Engineer: The binder covers a surface of helix, strand and loop on the small subunit of acetolactate synthase from Bacteroidota.

The target sequence is MKREYIVVAFVNNQISVLNRITSAYLKRHINIESLNVSESYIKGVSTVVISAITTKETIEMIVNQLANAIDILNVDFYLQEELIYKEMALYKVSLKILENKERFDNVLNSTNTRVIEINNDFLIVEKSGSRNELEKLKDKLEHMNMLNGFSRSGNVVLHRESMESLMQKVS

The starting binder is RLKDGDIIPYDIKDSKGNEVILLALAKGDVLQIAVRAKKPLDEDNIITFELGGVKFAIPMSEFKKVEESEDAVIYAAEIEI

The predicted pose of the binder on its target:
């Protein structure tokens, strides 16, 4: 019944629009799992990507509400599989991980994983993948007591259709 | 010229034949290095490796000891390239 739904909205880069979007989730007591806003490749248009775990019925109501907003040029909801998607995360890892080569190799030889900083206190590891893949490495490092920090980007997505096609349907 | 580094840990030998694990990262004009040895290394030991087609020879005197346990010693250095 409840699943992760990703809402993708194209907006005129307006601060009040973010309040409207987030309020639609809060009003229905839905915790937003991740939210990001960035410029789209179309000047003057921003992309808002919001992930939350809810029912199809509830996310439909949210999208219908948001579709009535004048500054929201297009909005719809998706399952993750319906989009081209990726996340990235950074992990702050104790240098003590080098004491056990097998553990270190297991962590750093996983797919799309690389070290991006070494200093006297820690390593910074970058990984890209799905949320589940990033959480799996996080949990592994926590189990080893080697994790000293973690930060995720949230979903970065592209539609399979062109943005121009999506925007024409709104006007 | 080095690219932003992909650095993969290596089992290598230092200039005196000690086996060490090397992690090295090129980051702009700086080379960041960690070395794990089974026992403390002498300051005149040299860590030699190749990264992005460039050969490096870094004496242990450039490193700081950052962790030590019964089974391992970890060193780190940051070197201007």

What does that surface offer?

Analyst: The helical part carries L95, L98, F104 and L108 among charged side chains, and the strand runs from V115 to I118, followed by loop residues N119 and N120. Here, residues numbered 95 and up are the target's, and lower numbers are the binder's. Every structure and outcome is computed, and none is measured in a lab.

Engineer: Each mutant is compared with the baseline, the best design so far. What about D11→Y, L23→H, L25→Y and K27→R?

Analyst: Together they are strongly disfavored by the calculation, with no reliable binding pose. D11 on strand 1 had a salt bridge to K101. On strand 2, L23 lay against F104, V115, I118 and L123, L25 against I116 and E117, and K27 paired with E117. Polar histidine may suit that greasy patch poorly, but no swap is isolated.

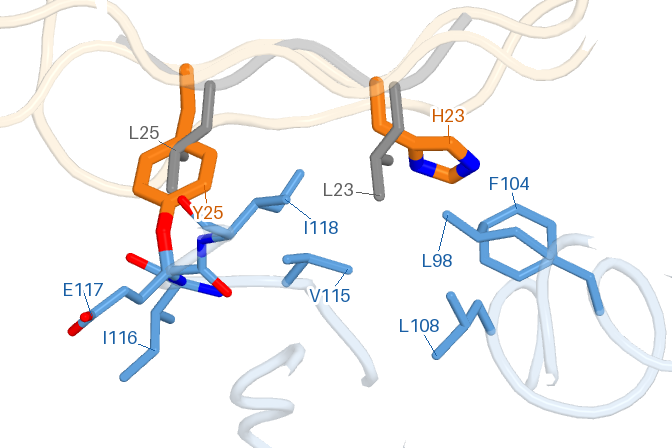
L25→Y and L23→H near target F104, I116 and I118, with old side chains gray, new ones orange and target residues blue. Each close-up shows one of several predicted models, with close polar atoms joined by dashes; the text goes by what most predictions agree on, which may be fewer bonds.

Engineer: And I33→F, on strand 3?

Analyst: Predicted affinity is essentially unchanged, so the baseline stays. Either side chain only grazes I118, so the ring seems to add little.

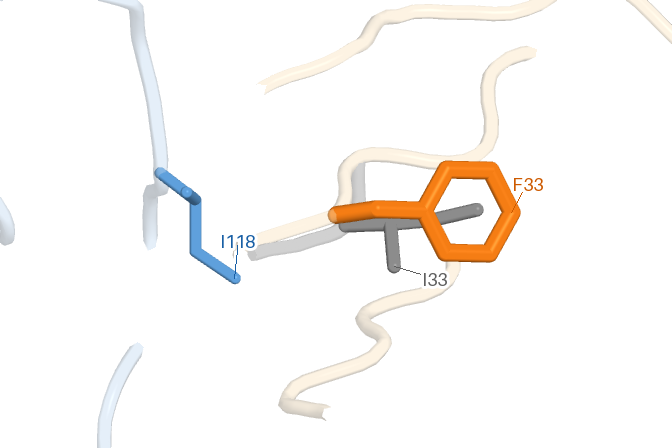
I33→F beside target I118.

Engineer: What of A24→R, A34→Q, E67→D and A72→V?

Analyst: This mutant is a far poorer predicted binder, and its placement is uncertain. A24 and A34 on the middle strands brushed I118, while E67 on strand 6 met K96 and A72 on strand 7 met E99. Enlarging the alanines could crowd the fold or the interface.

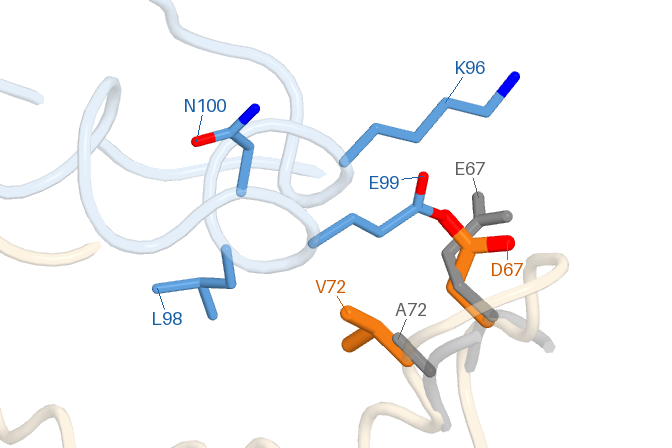
E67→D and A72→V, overlaid on the baseline pose near target K96 and E99.

Engineer: How do D4→N, L25→P, E67→D and I74→E fare?

Analyst: They are predicted to destabilize the complex severely, leaving no dependable pose. D4 is in a loop without steady contact. Proline at 25 may disrupt strand 2, and glutamate puts charge where I74, on strand 7, covered hydrophobic L98. Either could contribute.

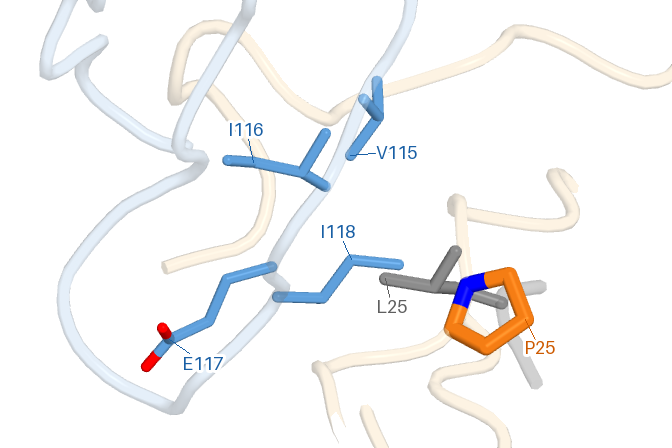
L25→P, overlaid on the baseline pose near target I116 and E117.

Engineer: Take D6→Y, I21→Q, Q32→I and A76→N.

Analyst: The set is expected to reduce affinity sharply, and the binder has no settled position. D6 and A76 only skimmed the target, but I21 on strand 2 rested on K101, and Q32 on strand 3 hydrogen-bonded to the I118 backbone. Isoleucine's side chain cannot make that bond, which may be part of the cost.

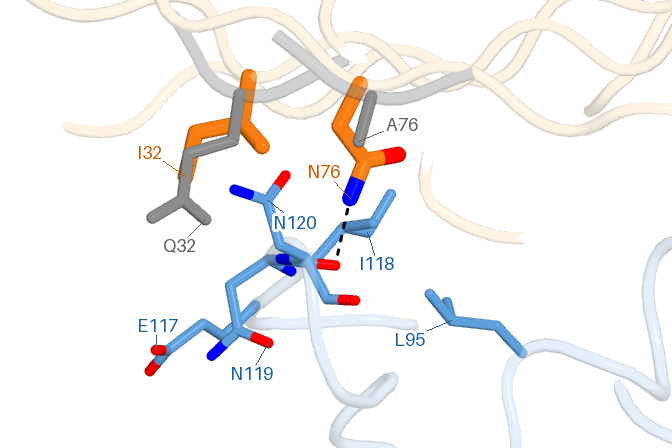
Q32→I and A76→N near target I118, N119 and N120.

Engineer: What about D6→L, P9→S, I21→V and A76→R?

Analyst: The calculation heavily disfavors them and finds no trustworthy arrangement. P9 on strand 1 lay against F104. Serine there and valine at 21 both offer less nonpolar surface, while arginine adds bulk near N119 and N120. Their effects cannot be separated.

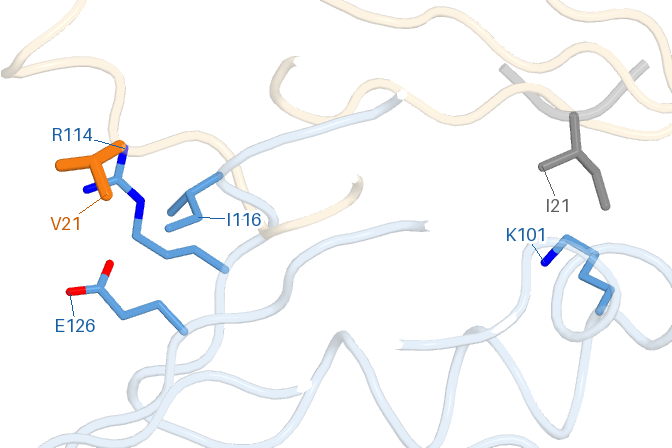
I21→V, overlaid on the baseline pose near target K101.

Engineer: And I21→L, R36→Y, I74→D and A76→D?

Analyst: The result is a much poorer predicted binder, without a credible pose. R36 on strand 3 had leaned on L98 and hydrogen-bonded to the E99 backbone. Aspartate at 74 would bring charge against L98 and near acidic E99, a plausible but unproven cause.

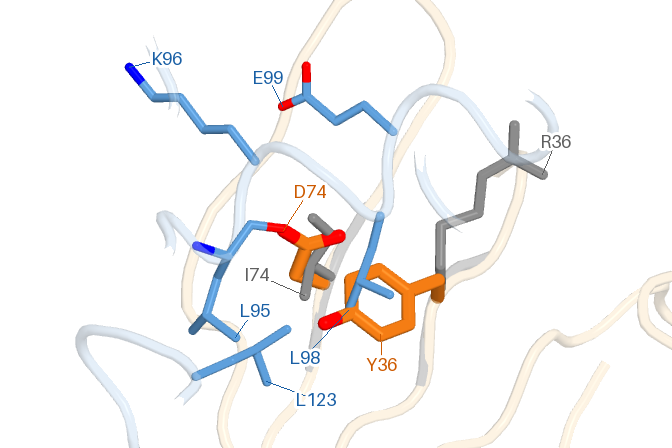
R36→Y and I74→D, overlaid on the baseline pose near target L98 and E99.

Engineer: What does K27→E do alone?

Analyst: It is expected to reduce affinity. The salt bridge to E117 disappears, and the glutamate merely grazes I116. This spot on strand 2 apparently wants a positive charge opposite the target's acid.

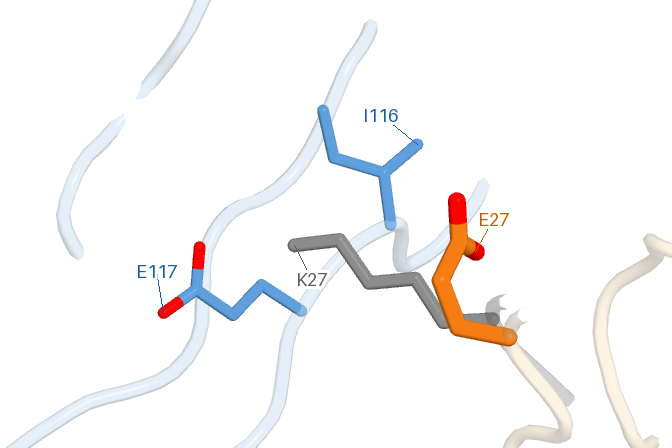
K27→E near target I116 and E117.

Engineer: And P9→Y alone?

Analyst: That is expected to enhance affinity, and it becomes the baseline. Proline reached only F104. Tyrosine lies along K101, F104, D105 and L108, hydrogen-bonding to D105 and the K101 backbone. A ring with a polar tip seems well matched to this mixed helical face, even though L23 loses touch with V115.

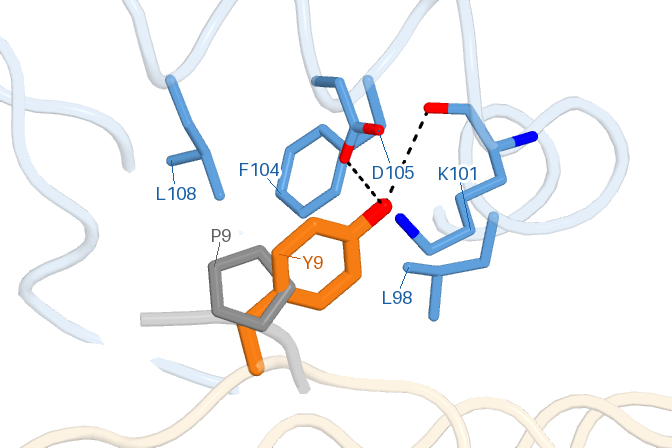
P9→Y near target K101, F104, D105 and L108.

Engineer: With Y9 in place, what about Q32→H, V66→A, A72→K and I74→L?

Analyst: A large destabilization of the complex is predicted, with no clear docking position. Q32 bonded to the I118 backbone, V66 on strand 6 touched L95 and N120, A72 touched E99, and I74 met L95, K96 and L98. Even conservative swaps could disturb that fit, though none can be singled out.

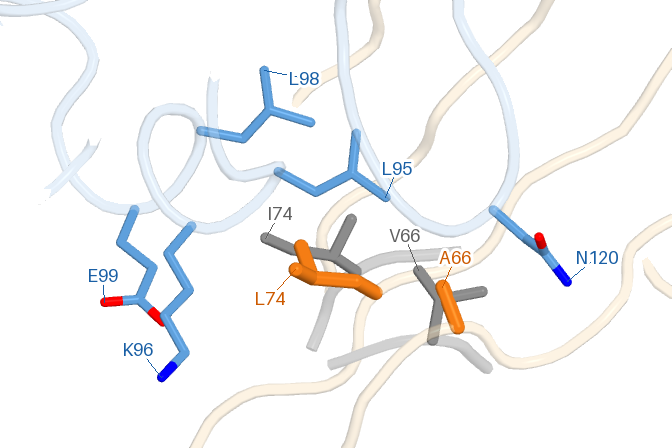
I74→L and V66→A near target L95, L98 and N120.

Engineer: How about K64→Q, on strand 6?

Analyst: It is favored by the calculation and joins the baseline. Lysine hardly reached N120, whereas glutamine hydrogen-bonds to it. Amides can both donate and accept hydrogen bonds, which probably suits this loop asparagine. Elsewhere, R36 loses its bond to the E99 backbone.

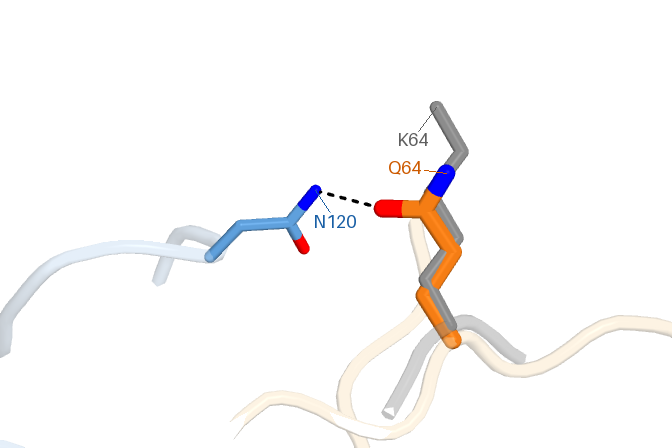
K64→Q beside target N120.

Engineer: What of I7→Y, L25→V, R36→A and E67→R?

Analyst: Predicted affinity stays about level, so they are not kept. Y7 on strand 1 adds R114 to its V115 contact, V25 keeps I116 and I118 but loses E117, and A36 still meets L98. R67 sits near the like charge of K96, and Y9 trades its D105 bond for one to the K101 backbone. Gains and losses may cancel.

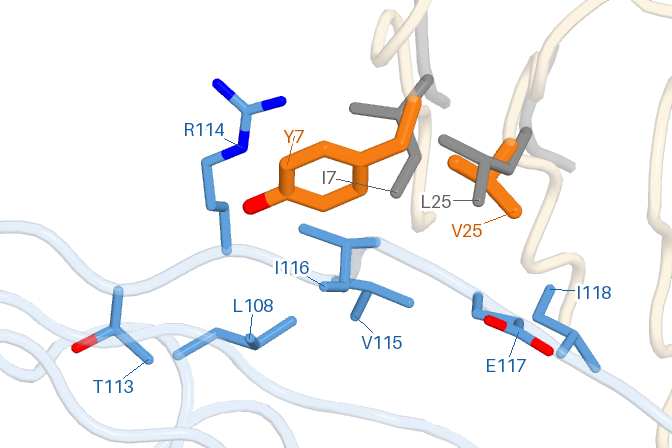
L25→V and I7→Y along target R114 to I118.

Engineer: And I21→T by itself?

Analyst: That makes a poorer predicted binder. Isoleucine rested against K101, which threonine scarcely reaches. The larger nonpolar side chain probably covers the lysine's hydrocarbon stem better.

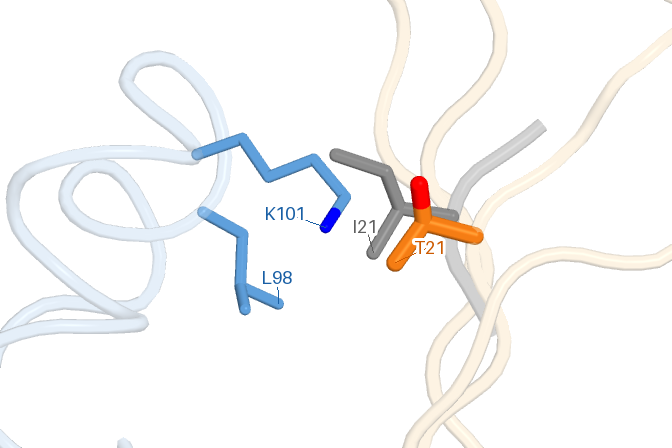
I21→T near target L98 and K101.

Engineer: What about Y10→V, K27→R, D44→E and E67→Y?

Analyst: They are predicted to stabilize the complex, and all four enter the baseline. Positions 10, on strand 1, and 44, in a loop, have no steady target contact before or after. R27 keeps the E117 salt bridge and also lies against that residue. E67 touched K96, while Y67 spans K96 and E99 and hydrogen-bonds to E99. Binder S69 bonds to E99 too, although V66 loses L95. Y67 and R27 are plausible contributors, but neither is tested alone.

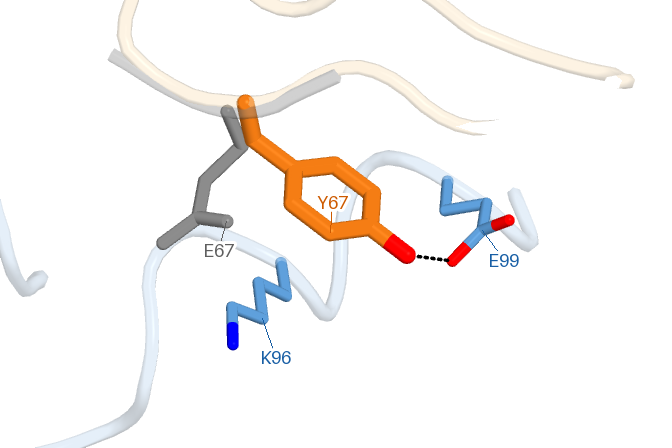
E67→Y near target K96 and E99.

Engineer: How do E19→K, I21→T, A37→S and Q64→K compare?

Analyst: The calculation is roughly indifferent, and the baseline stands. Strand positions 19 and 37 make no lasting target contact, and K64 gives up the N120 bond. T21 does rest on K101 here, and R36 regains its E99 backbone bond. Those may compensate, but the contacts don't fully explain the tie. The preferences at 21 and 64 seem to depend on context.

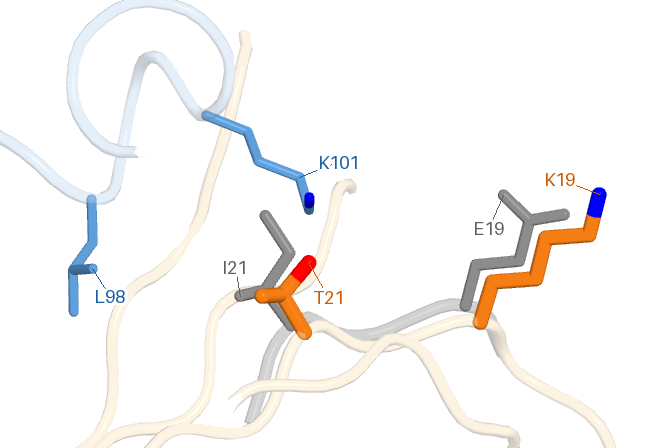
I21→T and E19→K near target L98 and K101.

Engineer: And L23→R, R27→M, Q32→R and R36→L?

Analyst: A steep drop in affinity is expected, and the pose becomes unreliable. Arginine at 23 would push charge into the patch formed by F104, I118 and L123. Methionine cannot form the E117 salt bridge, and the side chains that bonded to the I118 and L98 backbones are replaced. Any of these could matter.

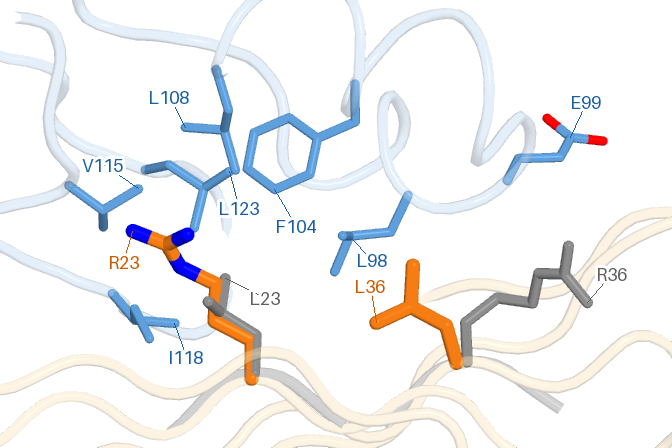
L23→R and R36→L, overlaid on the baseline pose near target L98, F104 and I118.

Engineer: Which design is best overall?

Analyst: The one carrying P9→Y, Y10→V, K27→R, D44→E, K64→Q and E67→Y. It is a far better predicted binder than the start, with a confidently modelled interface.

Its sequence is RLKDGDIIYVDIKDSKGNEVILLALARGDVLQIAVRAKKPLDEENIITFELGGVKFAIPMSEFQKVYESEDAVIYAAEIEI

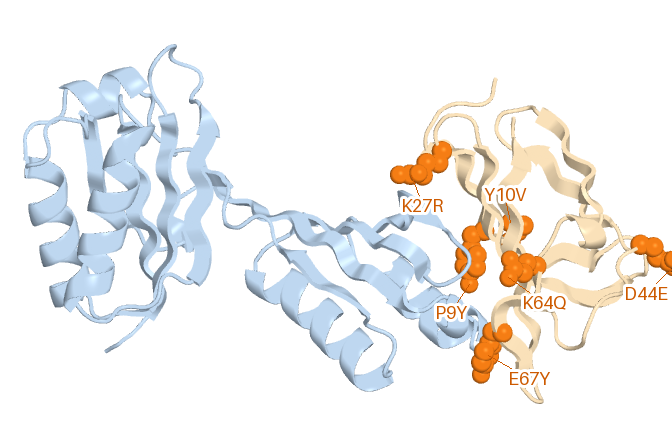
The final complex, with the target pale blue, the binder pale orange and side chains that differ from the start as orange spheres.

Engineer: So what does this target want from a binder?

Analyst: The predictions favor nonpolar cover edged with polar partners. Single swaps support tyrosine at 9 against F104 and D105, a positive charge at 27 opposite E117 and, depending on context, isoleucine at 21 against K101 and glutamine at 64 for N120.

On less direct evidence, they favor hydrophobic side chains at 23, 25 and 74 over F104, I118 and L98, aspartate at 11 for K101, glutamine at 32 for the I118 backbone, and tyrosine at 67 across K96 and E99. They argue against an acid at 27 and, from combined swaps only, against charged or polar groups at 23, acids at 74 and proline at 25.